# Mutating a minibinder against a bacterial RidA family protein

The starting design is an 85-residue minibinder that lays a three-stranded sheet against its target, a bacterial RidA family protein.

Target sequence: MSGIDWPVARLSADLGYPIPDYVPSPNRFLAARKAGNLVFVSSVTPRRSDGSEVSGKILVDVSVDAAKDAAKWCVANSLAALASVVDPTTVVGVVDMLVACNTAQEFGDHSEIADAASLHLEALFGAAGRHTRGAIGCASLVRNVCVVAKIVYEAM

Starting design: DDDDDDDDEEELEEIKEELTEALSEELAEVGNPDVTVKVRQYRGLEVSVRIFLKAKGYLYIFRVTDKAQAEAALEVIAEILEEAR

In silico complex, binder last:
């Protein structure tokens, strides 16, 4: 498995953004739900294409750079969930994102991790990728993943 | 009569219309139902061309603000659509 460079297509570039395969979950909640023009996507983990997840506490088990990369995987996986309910070409904006970080108690740079996800969305969507945001630390996350992201999109 | 803001917005609308017509013709020739294309004008900012190749899972977004950029984008998009046939 390689680290994926998440390029955004340029006017003169022949690069596409590789949205990961959507993996359905047997959970008691939806991957995504459209309400009017808003698409609420459930929180996603940094699952990679090979099925592995980035796990551990930031600064203890996971470097800041690895956590930033994991936050970008959360964006990609959020787009996969979004694409299971709408055509992603219909996205006209990102509305809101909550990033929850599995951190050591003394870690205070949650915004730095969330910035990687925010910049990733802005690189893809441009001005339409600008969003409201929360960035928080958590004592634990599911399966000890290092970060999750919860994103709301607007689609028309 | 027009003030400059109205002229700029009219240029964006012309770009949107030209891209929509050209890409609609190309998409019809591709004939692949797993390819979607959306052209959207963002008032006062740009025209966006969005292409989703469902079979590959690839999303392309081109953002253009003038006719020269739109023409350059069309050349790249034509290659993307040809490979999606």
């Amino acid at each position: 498995m390689s680290g994926i460079d998440w390029p955004v297509a340029r006017l003169s570039a022949d690069l596409g953004y590789p949205i990961p395969d959507y993996v359905p979950s047997p959970n008691r909640f939806l991957a995504a739900r459209k309400a009017g023009n808003l698409v609420f996507v459930s929180s996603v983990t940094p699952r990679r294409s090979d099925g592995s997840e980035v796990s551990g506490k930031i600064l203890v088990d996971v470097s800041v750079d690895a956590a930033k990369d994991a936050a970008k995987w959360c964006v990609a996986n959020s787009l996969a969930a979004l694409a299971s309910v709408v055509d992603p070409t219909t996205v006209v904006g990102v509305v809101d994102m909550l990033v929850a970080c599995n951190t050591a108690q003394e870690f205070g740079d949650h915004s730095e991790i969330a910035d990687a996800a925010s910049l990733h969305l802005e690189a893809l969507f441009g001005a339409a990728g600008r969003h409201t945001r929360g960035a928080i630390g958590c004592a634990s996350l599911v399966r000890n993943v290092c970060v999750v992201a919860k994103i709301v999109y607007e689609a028309m | 009569d027009d003030d400059d803001d109205d002229d700029d917005e009219e240029e964006l609308e012309e770009i949107k219309e030209e891209l929509t017509e050209a890409l609609s013709e190309e998409l019809a020739e591709v004939g692949n139902p797993d390819v979607t294309v959306k052209v959207r004008q963002y008032r006062g900012l740009e025209v966006s061309v969005r292409i989703f190749l469902k079979a590959k899972g690839y999303l392309y977004i081109f953002r253009v603000t003038d006719k020269a950029q739109a023409e350059a984008a069309l050349e790249v998009i034509a290659e993307i659509l040809e490979e999606a046939r």

The binder's third strand pairs with a target loop, Gly57 and Leu59 forming backbone hydrogen bonds with target Ile19 and Tyr17. Further along, binder Ile61 and Arg63 meet target Leu124 and Phe125, while the first two strands cover the target from Asp87 to Val92. All structures and binding changes here are computed predictions, not observations. Each variant is built on the incumbent, the best design so far.

## p.Leu45Ala + p.Phe52Ile + p.Phe62Tyr

Predicted binding is greatly diminished by these mutations. No reliable pose emerges. In the incumbent, Phe52 rests on target Pro88, Phe62 lies against target Arg10 and Leu11, and Leu45 grazes target Ala127. Smaller side chains at 45 and 52 may leave gaps, but the effects cannot be separated.

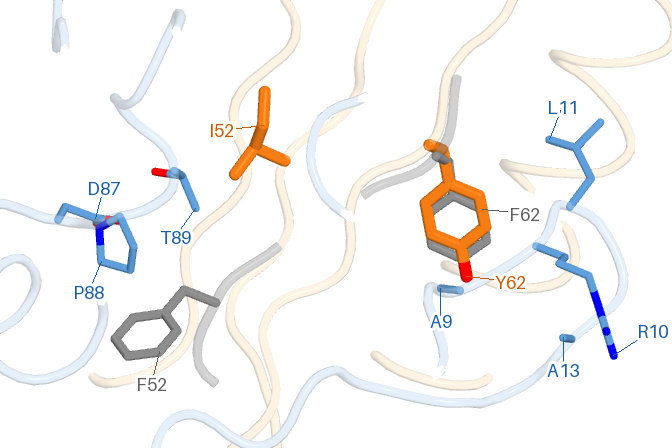
p.Phe62Tyr and p.Phe52Ile on the incumbent's pose near target Arg10, Leu11 and Pro88, with old side chains gray, new ones orange and target residues blue. In every panel, a dashed line is a polar contact in that particular model; the text counts only contacts that most of the models share.

## p.Lys38His + p.Ile80Met

Modelled binding, given this pair, drops. Lys38 only brushes the target, whereas His38 packs against and hydrogen-bonds to target Thr89. Position 80, in the binder's second helix, makes no lasting contact either way. Binder Tyr42 and Phe52 also gain packing, so the contacts do not explain the decline.

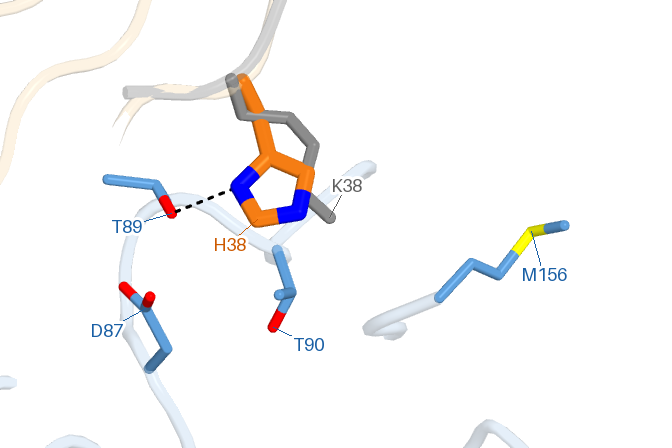
p.Lys38His beside target Asp87, Thr89 and Thr90.

## p.Ile51Leu + p.Phe52Leu + p.Phe62Ala

Predicted affinity after these mutations stands far below the incumbent's. The binder has no dependable placement. Ile51 hardly reaches target Thr89, so the likelier cost is removing the aromatic rings that cover target Pro88 and Leu11.

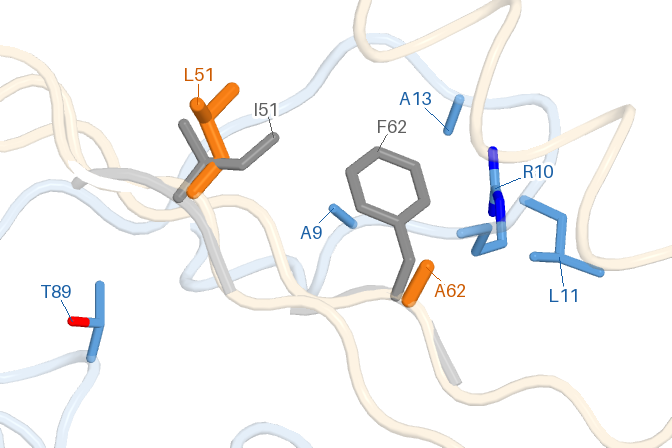
p.Phe62Ala and p.Ile51Leu on the incumbent's pose near target Arg10, Leu11 and Thr89.

## p.Thr36Pro + p.Arg50His + p.Tyr60Ile

Here computed binding is sharply diminished, and the pose is uncertain. Proline lacks the hydrogen-bond donors that Thr36 can offer target Asp87, and it suits strands poorly. Histidine may fall short of the target Val91 backbone, which Arg50 reaches. Isoleucine replaces the ring lying on target Leu15 and Gly16.

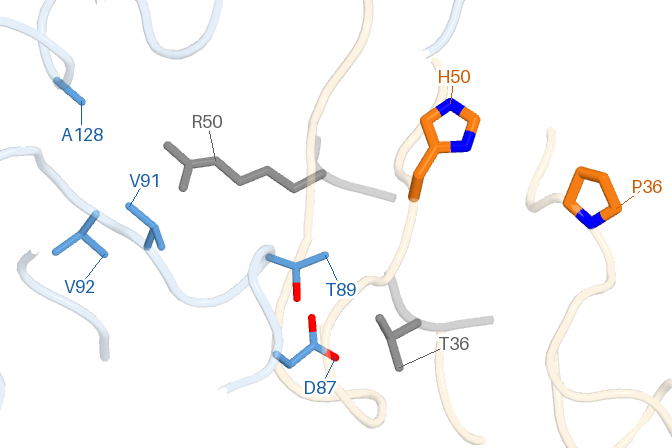
p.Arg50His and p.Thr36Pro on the incumbent's pose near target Asp87, Thr89 and Val91.

## p.Phe52Tyr + p.Gly57Tyr

With these tyrosines, expected binding drops steeply. No convincing complex forms. One adds a hydroxyl to the ring against target Pro88; the other puts a rigid ring where Gly57 pairs with target Ile19. Either could disturb the fit.

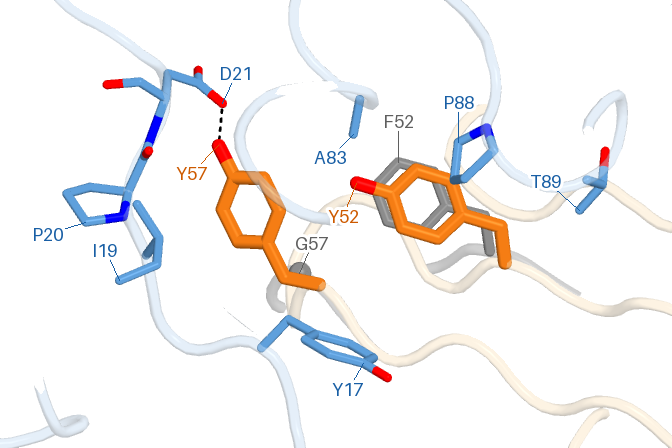
p.Gly57Tyr and p.Phe52Tyr near target Ile19, Pro20 and Pro88.

## p.Lys38Arg + p.Tyr58Val

Predicted affinity after this pair stands above the incumbent's. Unlike the loosely engaged lysine, Arg38 forms a salt bridge with target Asp87, hydrogen-bonds to target Thr89 and packs on Thr89 and Thr90. Its long side chain and guanidinium group plausibly suit this polar patch.

Val58, a good strand former, trades the tyrosine's contact with target Pro18 for Gly16, and binder Phe62 loses target Arg10. Neither mutation is tested alone, and both carry forward in the new incumbent.

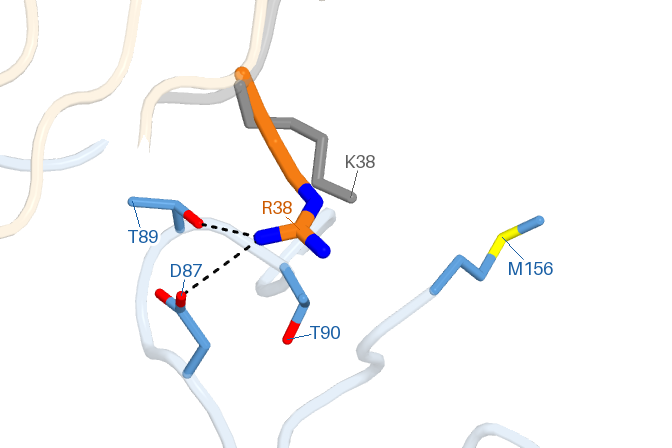
p.Lys38Arg beside target Asp87, Thr89 and Thr90.

## p.Arg38Tyr + p.Leu45Ile + p.Gly57Ser

Modelled binding is diminished by this set. Tyr38 still touches target Thr89 but gives up arginine's salt bridge and hydrogen bond. Ile45 skims target Ala127 as leucine does. Ser57 keeps the strand pairing and adds a hydrogen bond to the target Ile19 backbone, so position 38 is the likeliest source of the loss.

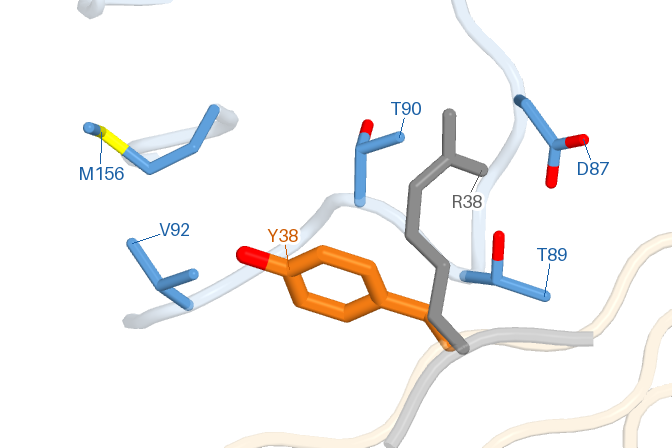
p.Arg38Tyr beside target Asp87, Thr89 and Thr90.

## p.Arg40Phe + p.Phe52Ile + p.Tyr60Lys

Computed binding, given these mutations, drops heavily. The pose is unresolved. In the incumbent, Arg40 packs on target Val92 and hydrogen-bonds to the target Met156 backbone, a bond the phenyl ring cannot supply. The aromatic cover over target Pro88, Leu15 and Gly16 goes too.

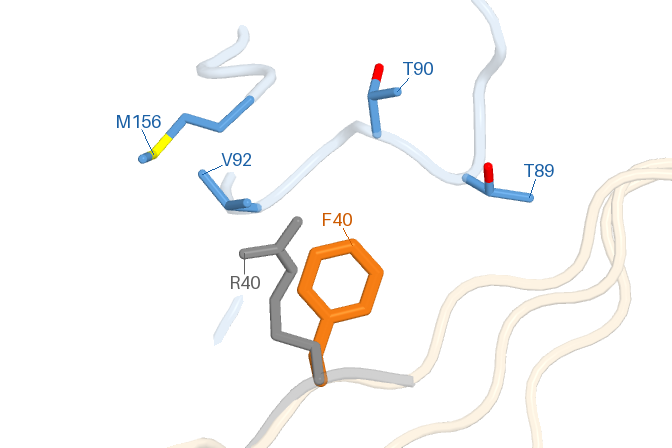
p.Arg40Phe on the incumbent's pose near target Val92 and Met156.

## p.Arg50Phe + p.Gly57Arg

Predicted affinity after this pair stands about level with the incumbent's. Phe50 keeps target Thr89 and reaches target Phe125, but loses the hydrogen bond to the target Val91 backbone. Arg57 preserves the strand pairing, adds hydrogen bonds to the backbone of target Ile19 and Pro20, and forms a salt bridge with target Asp21. A gain at 57 may offset a loss at 50. Neither mutation is kept here.

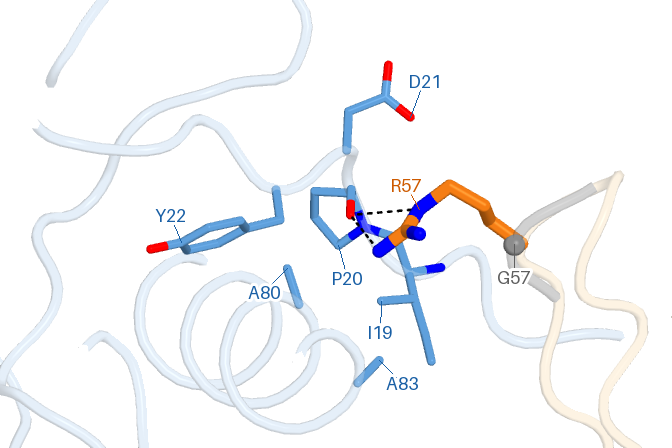
p.Gly57Arg beside target Ile19, Pro20 and Asp21.

## p.Tyr42Met + p.Leu45His + p.Arg63Phe

Expected binding is strongly diminished by this combination, which yields no trustworthy pose. In the incumbent, Tyr42 hydrogen-bonds to the backbone of target Val92, and Arg63 to that of target Ala123 and Leu124 at a helix end. Their nonpolar replacements probably leave these groups unpartnered. His45 also brings polarity near target Ala127.

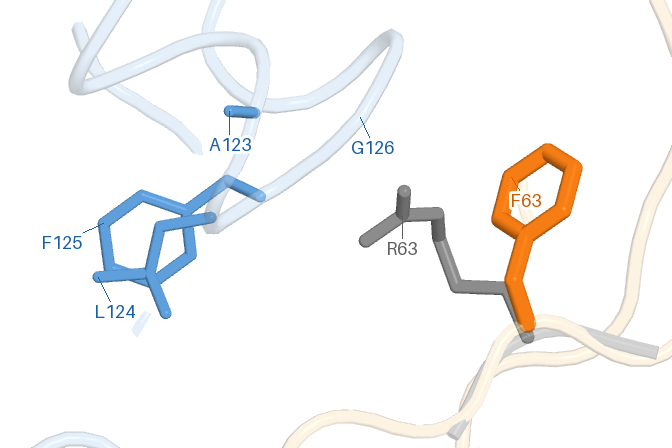
p.Arg63Phe on the incumbent's pose near target Ala123, Leu124 and Phe125.

## p.Arg40His + p.Phe52Trp + p.Gly57Arg

Modelled binding, given these mutations, rises. Trp52 spans target Ile19 and Pro88, where the incumbent's phenylalanine covers only Pro88. Arg57 again engages target Asp21 and the neighbouring backbone, this time with binder Arg50 retained and gaining a hydrogen bond to the target Thr89 backbone. His40 stays on target Val92 but loses the bond to Met156.

Broader nonpolar cover and a complementary charge plausibly drive the gain, though their shares are unknown. All three mutations enter the new incumbent.

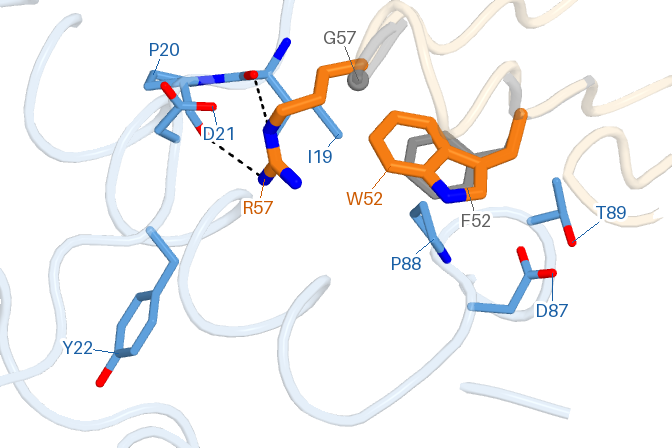
p.Gly57Arg and p.Phe52Trp near target Ile19, Asp21 and Pro88.

## p.Leu45Ile + p.Arg57Glu

Predicted affinity after this pair stands far below the incumbent's. The pose shifts: Glu57 loses all of arginine's steady contacts, including the strand pairing, while Ile45 leaves target Ala127 and binder Leu59 leaves target Ile19. An earlier variant holds its pose with Ile45, so repulsion between Glu57 and target Asp21 is the more likely cause.

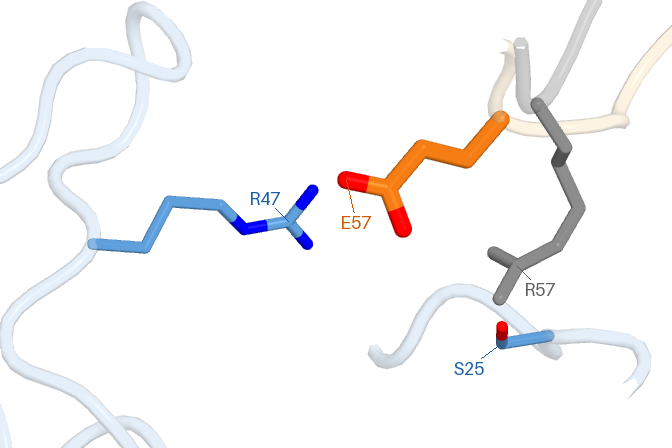
p.Arg57Glu with target Ser25 and Arg47, the incumbent overlaid on the variant's pose.

## p.Arg50Met + p.Trp52Ile

Computed binding is greatly diminished by these mutations. Met50 still packs on target Thr89 but lacks arginine's hydrogen bonds to the target backbone. Ile52 touches target Pro88 and Thr89 yet no longer reaches Ile19, and binder Leu59 slips off Pro88. The nonpolar cluster seems to loosen without the large ring.

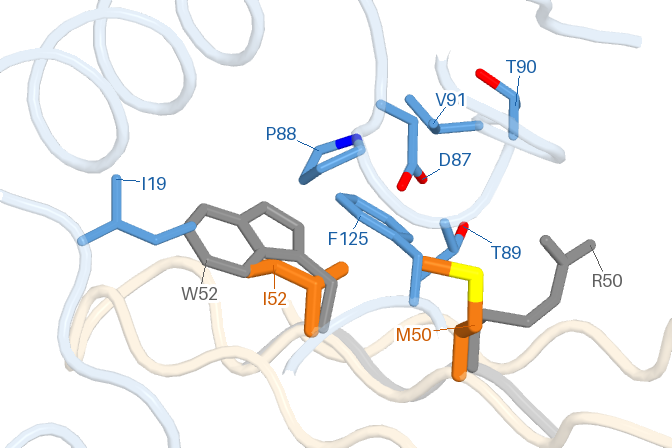
p.Trp52Ile and p.Arg50Met near target Ile19, Pro88, Thr89 and Val91.

## p.Tyr42Met + p.Ile61Val + p.Ala73His

Expected binding, given this set, drops. Met42 lies on target Ala127 and Ala128 but forfeits tyrosine's packing and hydrogen bond at target Val92. The shorter Val61 keeps target Leu124 and loses Phe125, as does binder Arg63. Helix position 73 stays clear of the target, so the strand mutations probably account for the decline.

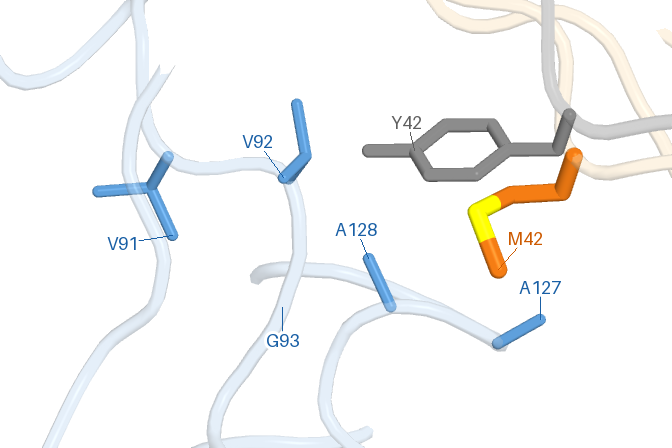
p.Tyr42Met near target Val92, Ala127 and Ala128.

## p.Arg50Ser + p.Leu59Arg + p.Ile61Leu

Modelled affinity after these mutations stands far below the incumbent's. No credible pose remains. Arg59 would bury a charge where leucine sits between target Ile19 and Pro88. Ser50 is probably too short for arginine's backbone bonds, and Leu61 changes the shape presented to target Leu124 and Phe125.

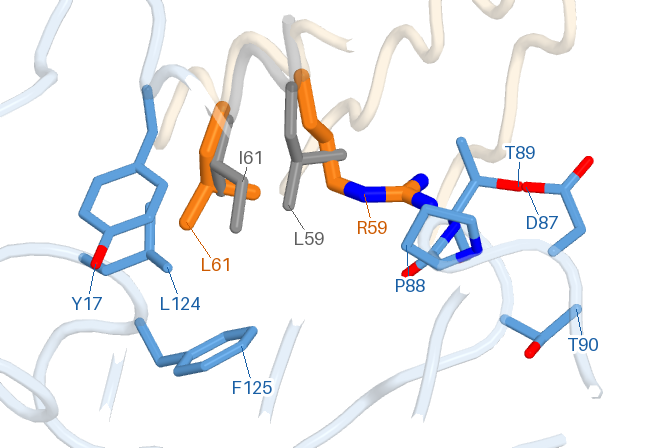
p.Leu59Arg and p.Ile61Leu on the incumbent's pose near target Pro88, Leu124 and Phe125.

## p.Arg50Asp + p.Val64Ile

Predicted binding is severely diminished by this pair, with no settled pose. Val64 has no lasting target contact and its replacement is conservative, which points to position 50. Aspartate is short and negative, a poor substitute for an arginine donating hydrogen bonds to the backbone of target Thr89 and Val91.

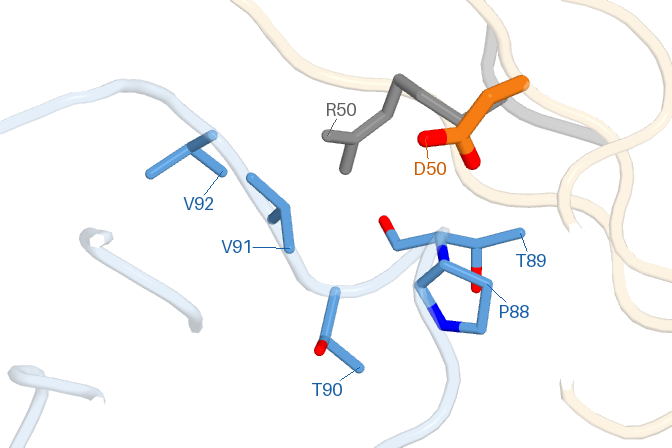
p.Arg50Asp on the incumbent's pose near target Thr89 and Val91.

## The final design and what the target wants

The best design carries p.Lys38Arg + p.Arg40His + p.Phe52Trp + p.Gly57Arg + p.Tyr58Val. Its interface is confidently modelled, and its predicted binding is far better than the starting design's.

Final design: DDDDDDDDEEELEEIKEELTEALSEELAEVGNPDVTVRVHQYRGLEVSVRIWLKAKRVLYIFRVTDKAQAEAALEVIAEILEEAR

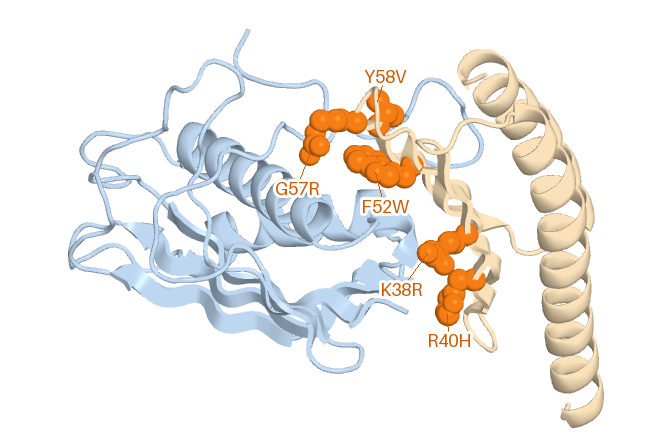
The final complex, with the target pale blue, the binder pale orange and side chains that differ from the start as orange spheres.

The predictions favor a binder strand paired with target Tyr17 and Ile19, backed by nonpolar side chains: a large aromatic at 52 and leucine at 59 against target Ile19 and Pro88, and isoleucine at 61 against target Leu124 and Phe125.

Around that core they favor long hydrogen-bond donors. Binder Arg57 meets target Asp21, while Arg50, Arg63 and Tyr42 reach the target backbone. Binder Thr36 serves target Asp87, and His40 and Val58 supply packing. Arginine is also preferred at 38, although in the final model it packs on target Thr89 and Thr90 without its earlier salt bridge.

The predictions disfavor acidic residues at 50 or 57, smaller aliphatic residues at 52, a charge at 59, and nonpolar replacements for the donors at 42 and 63. Because every variant combines mutations, each of these preferences remains an inference.